The surface that the nanobody covered on bacterial L-fucose mutarotase had two parts: a largely hydrophobic patch where helices met β-strands, and a long loop near the C-terminus that offered both nonpolar side chains and exposed backbone. All structures and outcomes described here were computed, and none was confirmed by experiment.

The target sequence was: MQQYALTLDLKDDPQLIVEYEHYHQQVWPEVLAAIRHVGVLEMKIFRTGNRMFMLMETSDDYDPQRAAEYFQSDAKSQQWEKLMDKFQQRIVGAPADVKWVAMDCCFQLSGQ

The starting nanobody was: QVQLQESGGGLVQAGGSLRLSCAASEHTRYAKAMGWFRQAPGKEREFVAAITRFRGTTYYADSVKGRFTISRDNAKRTQYLQMSSLKPEDTAVYYCAAIYLSLNNFPITEIIYWGQGTQVTVSS

Modelled complex:
Amino acid sequence: MQQYALTLDLKDDPQLIVEYEHYHQQVWPEVLAAIRHVGVLEMKIFRTGNRMFMLMETSDDYDPQRAAEYFQSDAKSQQWEKLMDKFQQRIVGAPADVKWVAMDCCFQLSGQ
Amino acid sequence: QVQLQESGGGLVQAGGSLRLSCAASEHTRYAKAMGWFRQAPGKEREFVAAITRFRGTTYYADSVKGRFTISRDNAKRTQYLQMSSLKPEDTAVYYCAAIYLSLNNFPITEIIYWGQGTQVTVSS
Repeated sequence: MQQYALTLDLKDDPQLIVEYEHYHQQVWPEVLAAIRHVGVLEMKIFRTGNRMFMLMETSDDYDPQRAAEYFQSDAKSQQWEKLMDKFQQRIVGAPADVKWVAMDCCFQLSGQ
Repeated sequence: QVQLQESGGGLVQAGGSLRLSCAASEHTRYAKAMGWFRQAPGKEREFVAAITRFRGTTYYADSVKGRFTISRDNAKRTQYLQMSSLKPEDTAVYYCAAIYLSLNNFPITEIIYWGQGTQVTVSS
């Protein structure tokens, strides 16, 4: 099992933030199916203000390149991603085509 | 903008050494790792070495293990590839790379930004 931690911001507009959360109470079934199909076992998104954190767990054979190819061919997943652009905001200092920024684990109790 | 500038390439005899440098722009602070790739004429670009941003863990292609050492100076936003015991087979254009893991159009992908490259030629 592989683990990924990522961060992204939302646009700092209370109405957009509320709408973003409503979409995530009822994520489109086709998007959920695509996420599971590529080997994502768990995904949690946390928010404070306009700052978000995602924790994602994948199968050991998860391959980001094959997953990207699958999502590029999946119309509903592409529509979902375009919808998310309405709400999401780049992390300051990240390159233009990098939205969710990978985070490093800087402390782990079990390795003490 | 992500900008990567390599230097230190050149002509060297087999068994010799070179040190490549890569100066990186501020935009690379979110890269997961920095690295080096190379491309010989008529071949695909291949991985050489990488160093992770946070812990400084190093990775090497089997073909260069024990001969090449990647290192960094975070204050200068510069990484280095020390190449020793060079062989004619090491002749290639060497590219500095900034490697990101990102979730753009879902799911997670690797996104790699490249420098312009520096030529290394190892004569027999």

Residues are numbered sequentially along each chain, without an antibody numbering scheme. At the start, the binder's CDR3 ran along the target loop and placed Phe106, Pro107 and Ile108 on the hydrophobic patch, while CDR1 and CDR2 met other stretches of the loop. Each candidate was made from the best design so far, called the template.

Swapping Tyr100 to Phe, Phe106 to Gly and Thr109 to Ile, all in CDR3, made the binder superior to the starting template in predicted binding. Phe100 kept the tyrosine's packing against target Pro95 and Val98, suggesting that the hydroxyl was dispensable. Gly106 only grazed target Ile35, Met43 and Phe71, where the ring had rested, whereas Ile109 settled against target Ala68. Elsewhere, binder Leu103 reached target Met56, and binder Lys32 lost its salt bridge to target Asp104. No single swap could be credited, and all three were carried forward.

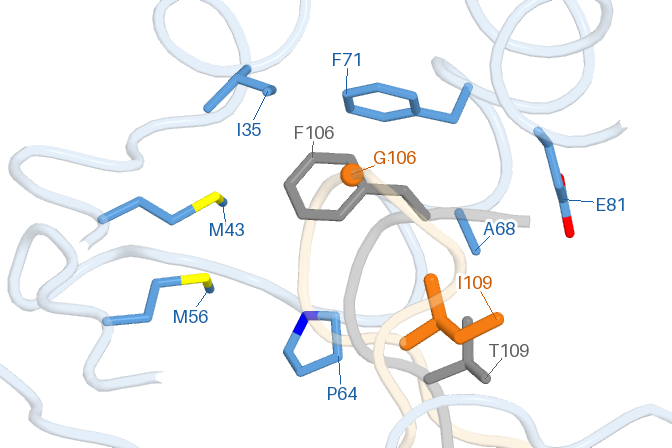
Phe106 to Gly and Thr109 to Ile near target Ile35, Met43, Ala68 and Phe71, with old side chains gray, new ones orange and target residues blue. The close-ups each come from a single predicted structure, whose polar contacts are dashed; the discussion ignores those that don't recur across predictions.

The candidate bearing Phe54 to Tyr in CDR2 and Ser102 to Tyr in CDR3 was predicted to stick to the target worse than the template. Phe54 had lain against target Asp104 and Cys106, and Ser102 had hydrogen-bonded to the backbone of target Lys99 and Trp100. The candidate could not be placed reliably, but a serine so close to the target's main chain plausibly left little room for a ring.

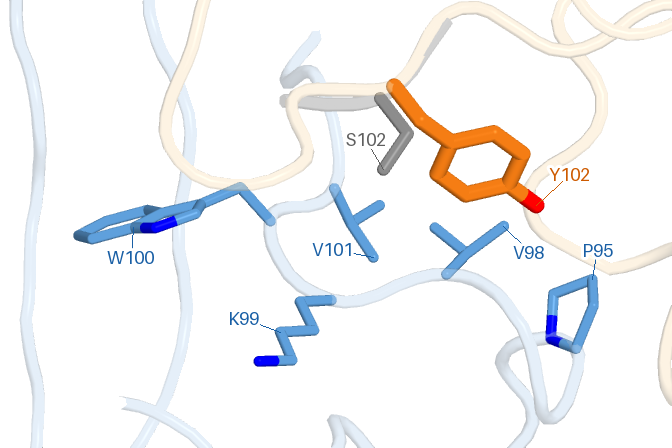
Ser102 to Tyr beside target Val98, Lys99 and Trp100.

Tyr30 to Val in CDR1, with Phe54 to Gly, left the modelled hold on the target looser. Tyr30 had spread across target Ile91, Gly93, Ala94 and Val101 and hydrogen-bonded to the backbone of Val92. Valine has neither that reach nor a hydroxyl, and glycine removed the CDR2 ring as well. With no dependable structure, the two losses could not be separated.

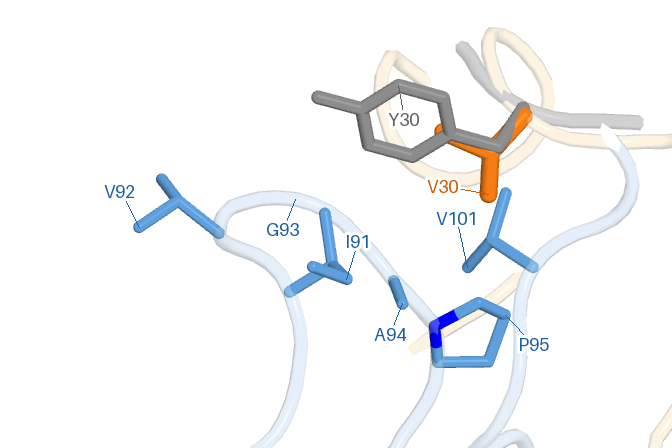
Tyr30 to Val among target Ile91, Val92, Gly93, Ala94 and Val101.

Relative to the template, Glu26 to Asp in CDR1 and Ser102 to Asp made a poorer predicted binder. Glu26 had merely brushed target Gly93, so the serine was the likelier source of the loss. Aspartate normally cannot donate a hydrogen bond, and its charge may have been unwelcome near backbone carbonyls, although the new geometry remained uncertain.

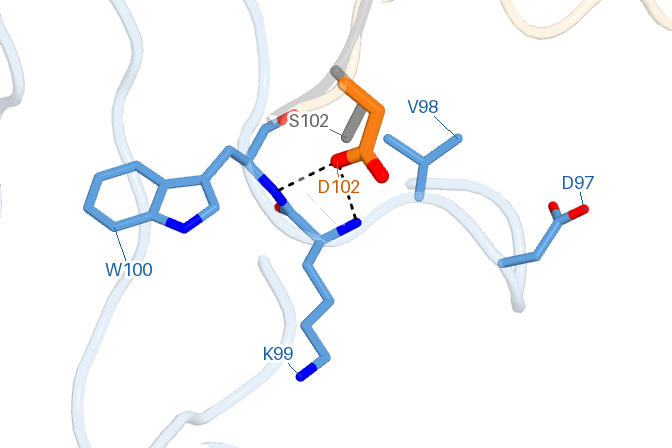
Ser102 to Asp beside target Asp97, Val98, Lys99 and Trp100.

In computed binding, Gly106 to Asp and Tyr113 to Phe, both in CDR3, made the candidate inferior to the template. No trustworthy arrangement emerged, and either swap could have been costly. The first brought a charge to a position facing target Ile35, Met43, Met56 and Phe71. The second kept a ring suited to target Pro95 but removed the hydroxyl available for bonding to target Asp97.

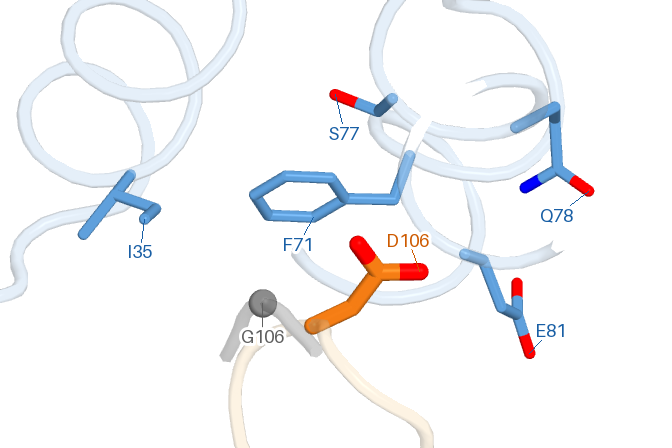
Gly106 to Asp near target Ile35, Phe71, Ser77 and Glu81.

With Phe54 to Tyr, Ser102 to Arg and Ile108 to Met, the binder was expected to stick far worse than the template. Ile108 had nestled among target Tyr4, Leu6, Met56 and Tyr62, with its backbone bonded to Tyr62. Flexible methionine might have filled that site less well, and arginine was probably too long to reproduce the serine's backbone bonds. The candidate's own contacts could not be established.

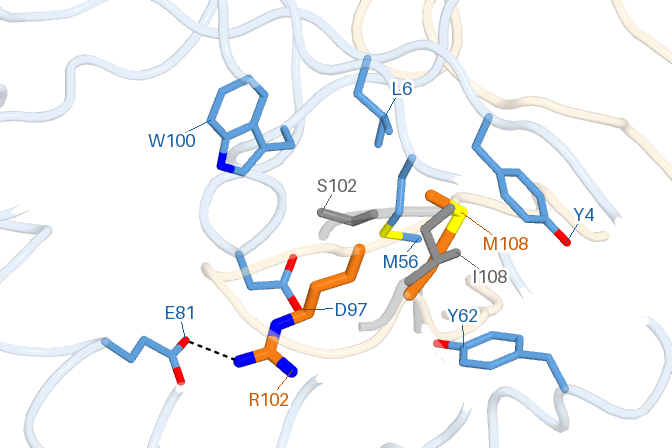
Ile108 to Met and Ser102 to Arg with target Tyr4, Leu6, Met56, Tyr62, Asp97 and Trp100.

Arg55 to Val in CDR2 and Ile109 to Pro in CDR3 loosened the predicted hold. Arg55 had hydrogen-bonded to the backbone of target Cys105, which a valine side chain cannot do. Ile109 had leaned on target Ala68, and proline may have disturbed that contact by constraining the loop. No reliable structure was available to test either explanation.

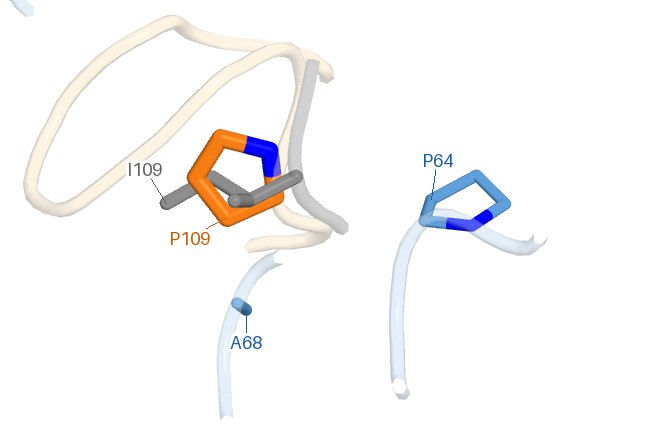
Ile109 to Pro beside target Pro64 and Ala68.

Gly106 to Ile and Pro107 to Leu gave a binder computed to be about equivalent to the template, which was retained. Ile106 gained packing against target Ile35 and Phe71. Leu107 kept the proline's contacts with target Ala67 and Phe71 but lost those with Val38 and Tyr62. Binder Asn104 and Ile108 also drew away from target Lys99 and Leu6, respectively. The patch apparently accepted these aliphatic side chains, with gains offset by losses.

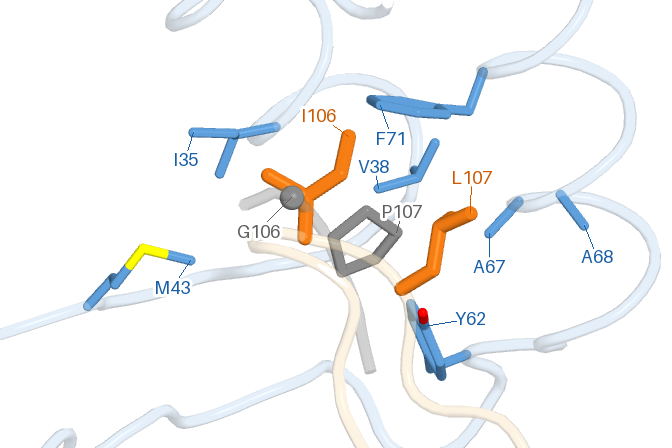
Gly106 to Ile and Pro107 to Leu among target Ile35, Val38, Tyr62, Ala67 and Phe71.

Phe100 to Asn and Gly106 to Gln made the candidate far inferior to the template in predicted binding. Both put polar amides in nonpolar surroundings, the first where a ring had covered target Pro95 and Val98, the second facing target Ile35 and Phe71. Burying an amide without a hydrogen-bond partner is costly, which offered a possible explanation, though the binder's position was unresolved.

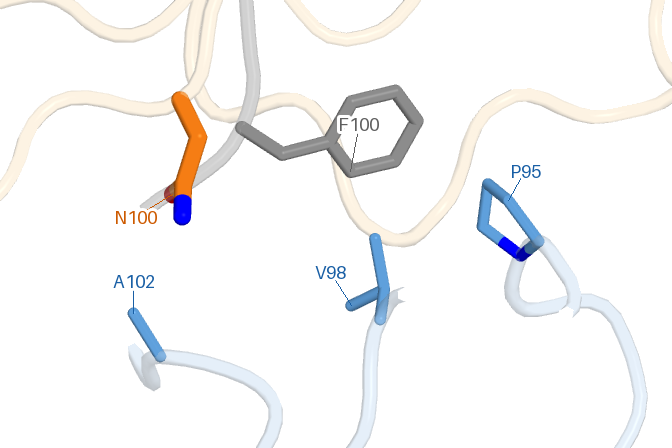
Phe100 to Asn, laid onto the template's pose, with target Pro95, Val98 and Ala102.

The binder bearing Asn105 to Leu and Tyr113 to Arg in CDR3 was modelled to stick about as well as the template. Asn105 had touched target Glu81 and Met84 and bonded to Gln88, while leucine instead lay among target Val31, Ile35, Phe71, Ser77 and Trp80. Arg113 replaced the hydrogen bond to target Asp97 with a salt bridge but gave up target Pro95. Other contacts came and went, with binder Pro107 and Ile109 losing packing. The exchanges seemed to cancel, and neither swap was kept.

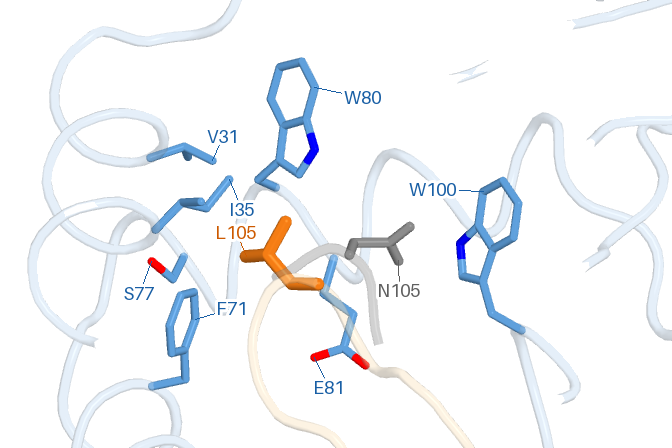
Asn105 to Leu among target Val31, Ile35, Phe71, Ser77 and Trp80.

Pro107 to Ile, paired with Tyr113 to Arg, left the expected hold looser than the template's. Proline had fitted among target Val38, Tyr62, Ala67 and Phe71. Because Arg113 had been tolerated in the preceding candidate, suspicion fell on isoleucine, whose branching next to the backbone may have suited this part of the loop poorly. The complex was too uncertain to confirm this.

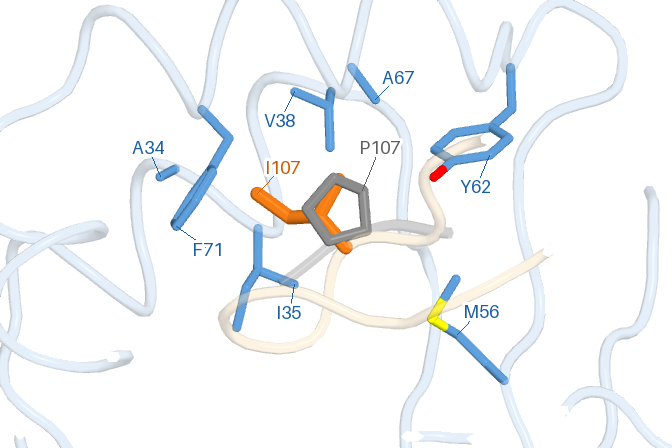
Pro107 to Ile among target Val38, Tyr62, Ala67 and Phe71.

Relative to the template, Phe54 to Gly and Leu103 to Lys made a roughly equivalent binder in the prediction. Gly54 lost the ring's contacts with target Asp104 and Cys106, while neighbouring binder Arg53 gained a bond to the backbone of target Ala102. Lys103 stayed against target Met54 and Trp100, presumably through its hydrocarbon stem, exchanging Met56 for Met43 and losing the main-chain bond to Trp100. The swaps were not kept, but they suggested that losing Tyr30 had mattered more than losing Phe54 in the earlier pairing.

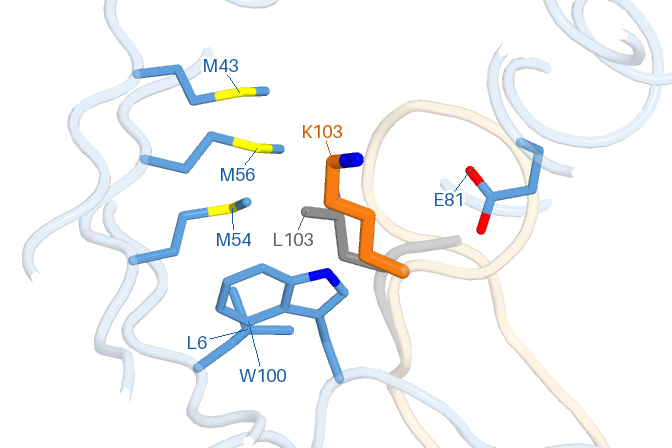
Leu103 to Lys among target Met43, Met54, Met56 and Trp100.

In modelled binding, Ser102 to Phe and Asn104 to Lys in CDR3 made the candidate inferior to the template. Asn104 had rested against target Lys99, so a lysine there risked charge repulsion. Phenylalanine removed the serine's hydroxyl and added bulk beside the target backbone. Although the candidate found no convincing placement, its outcome matched those of the earlier candidates lacking Ser102.

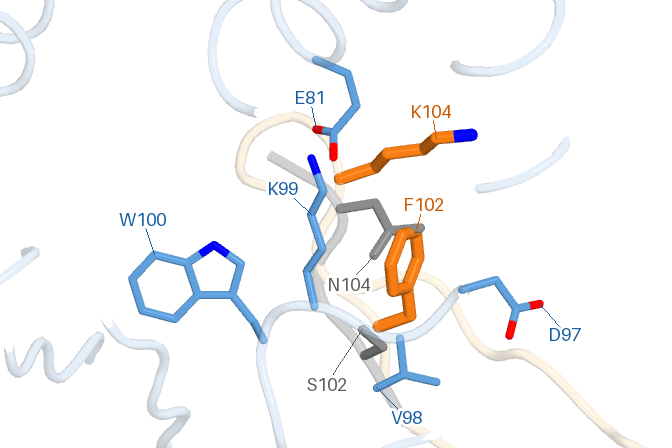
Ser102 to Phe and Asn104 to Lys near target Glu81, Val98, Lys99 and Trp100.

The candidate carrying Pro107 to Phe and Ile108 to Leu was predicted to stick better than the template. Phe107 retained target Val38, Ala67 and Phe71, left Tyr62, and extended to Ala34 and Tyr70. Leu108 kept target Tyr4, Met56 and Tyr62, including the backbone bond to Tyr62, and traded Leu6 for Pro64. Binder Leu103 took up target Leu6, and binder Asn104 moved from target Lys99 to Phe71 and Glu81. The gain may have come from this general resettling of CDR3, and both swaps entered the template.

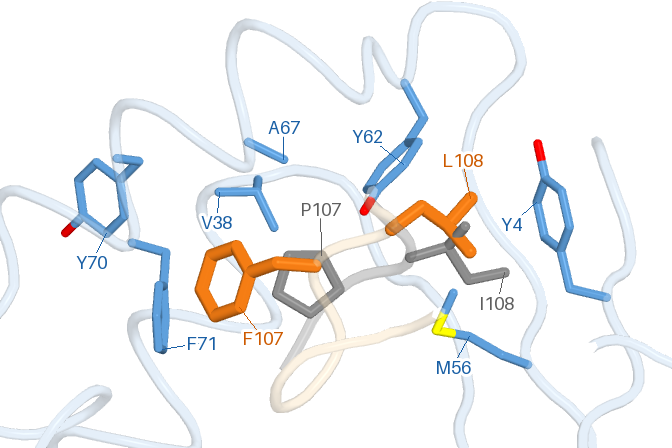
Pro107 to Phe and Ile108 to Leu among target Tyr4, Val38, Met56, Tyr62, Tyr70 and Phe71.

Tyr30 to Ser and Asn104 to Phe left the computed hold looser than that of the new template. Ser30 only skimmed target Ala94 and Val101, having lost the tyrosine's broad packing and its bond to target Val92. Phe104 scarcely met target Glu81, whereas asparagine had lain against both Glu81 and Phe71. Contact thinned at both sites, so either could have contributed.

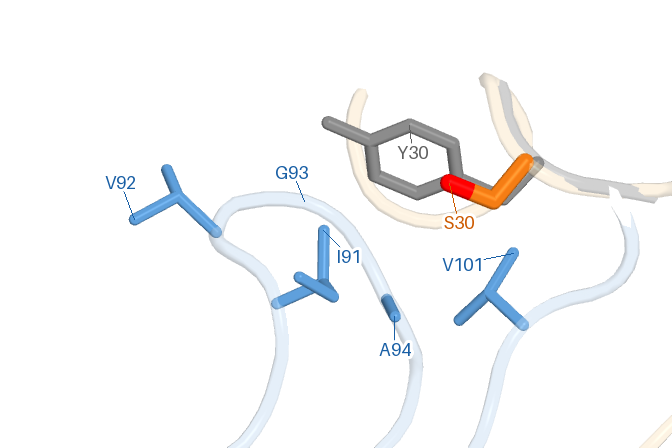
Tyr30 to Ser beside target Ile91, Val92, Gly93, Ala94 and Val101.

Relative to the template, Thr57 to Ile in CDR2 and Phe107 to Ala made a far better predicted binder. Position 57 had no lasting contact with the target before or after. Ala107 sat against target Ala67, Ala68 and Phe71, giving up the ring's reach to Ala34, Val38 and Tyr70. Binder Phe54 gained target Cys105 and binder Asn105 gained target Phe71, while binder Leu101, Leu103 and Asn104 each lost some packing. A methyl group may have let the loop seat more comfortably against the helix, but the contacts did not explain so large a gain, and an indirect effect of Ile57 remained possible. Both swaps were carried forward.

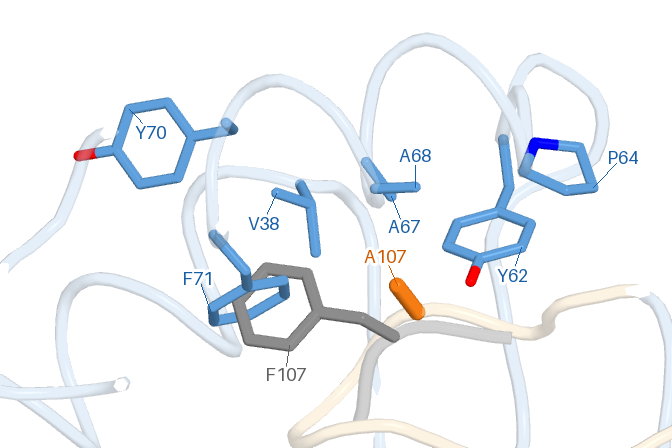
Phe107 to Ala among target Val38, Ala67, Ala68, Tyr70 and Phe71.

Lys32 to Arg in CDR1, with Phe100 to Val and Tyr113 to Leu, made the binder inferior to the template in expected binding. Arg32 formed a salt bridge with target Asp104, where lysine had made no persistent contact. However, Val100 kept target Val98 without reaching Pro95, and Leu113 kept target Pro95 without bonding to Asp97. Binder Val2 and His27 also parted from target Pro95 and Gly93, respectively. The salt bridge apparently could not repay the reduced coverage of this loop.

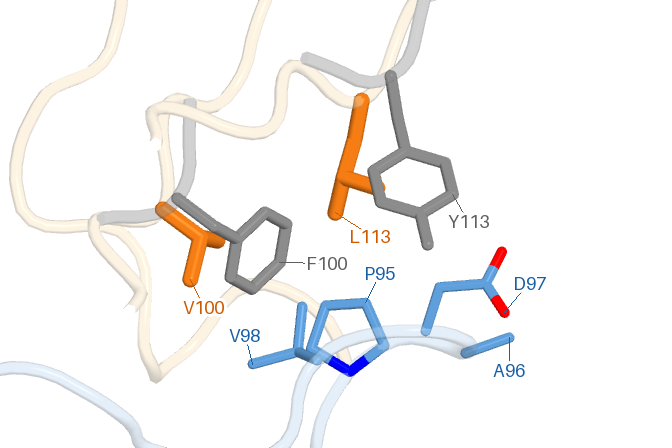
Phe100 to Val and Tyr113 to Leu beside target Pro95, Ala96, Asp97 and Val98.

The best design overall was therefore the template that acquired Ile57 and Ala107. It differed from the start by Thr57 to Ile, Tyr100 to Phe, Phe106 to Gly, Pro107 to Ala, Ile108 to Leu and Thr109 to Ile. It was predicted to bind far better than the starting nanobody, with moderate confidence in the modelled interface.

Its sequence was: QVQLQESGGGLVQAGGSLRLSCAASEHTRYAKAMGWFRQAPGKEREFVAAITRFRGITYYADSVKGRFTISRDNAKRTQYLQMSSLKPEDTAVYYCAAIFLSLNNGALIEIIYWGQGTQVTVSS

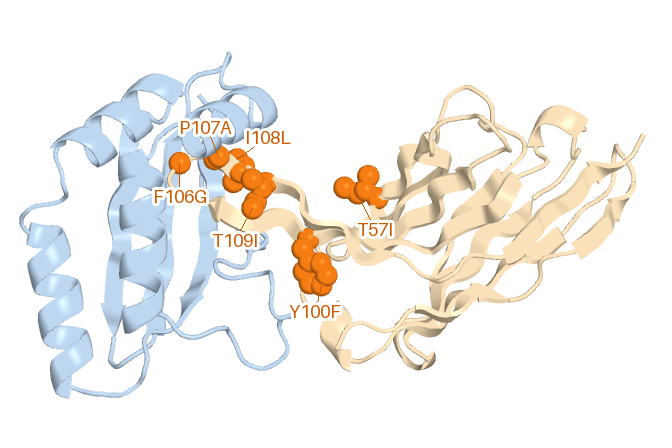
The whole final complex, with the target pale blue, the binder pale orange and the side chains that differ from the start as orange spheres.

Along the target's long loop, the predictions favored aromatic cover combined with hydrogen bonds. Binder Tyr30 lay over target Ile91, Gly93, Ala94 and Val101, binder Phe100 covered target Pro95 and Val98, and binder Tyr113 joined target Pro95 and Asp97. Binder Leu101 paired its backbone with target Ala102, and the small hydroxyl side chain of binder Ser102 bonded to the backbone of target Trp100.

On the hydrophobic patch, the predictions favored a mostly nonpolar CDR3 with a compact tip. Binder Leu103 and Leu108 between them covered target Tyr4, Met54, Met56 and Tyr62, binder Gly106 offered its backbone to target Tyr62, and binder Asn105 and Ala107 met the helices around target Phe71. More bulk was not reliably better here, since the best design had no ring at binder position 106 or 107.

The predictions disfavored candidates that replaced binder Ser102, removed the ring at position 30 or 100, or put aspartate or glutamine at position 106, and no candidate that added a salt bridge improved on its template. Because every swap came with others, these preferences described combinations more securely than they did any single residue.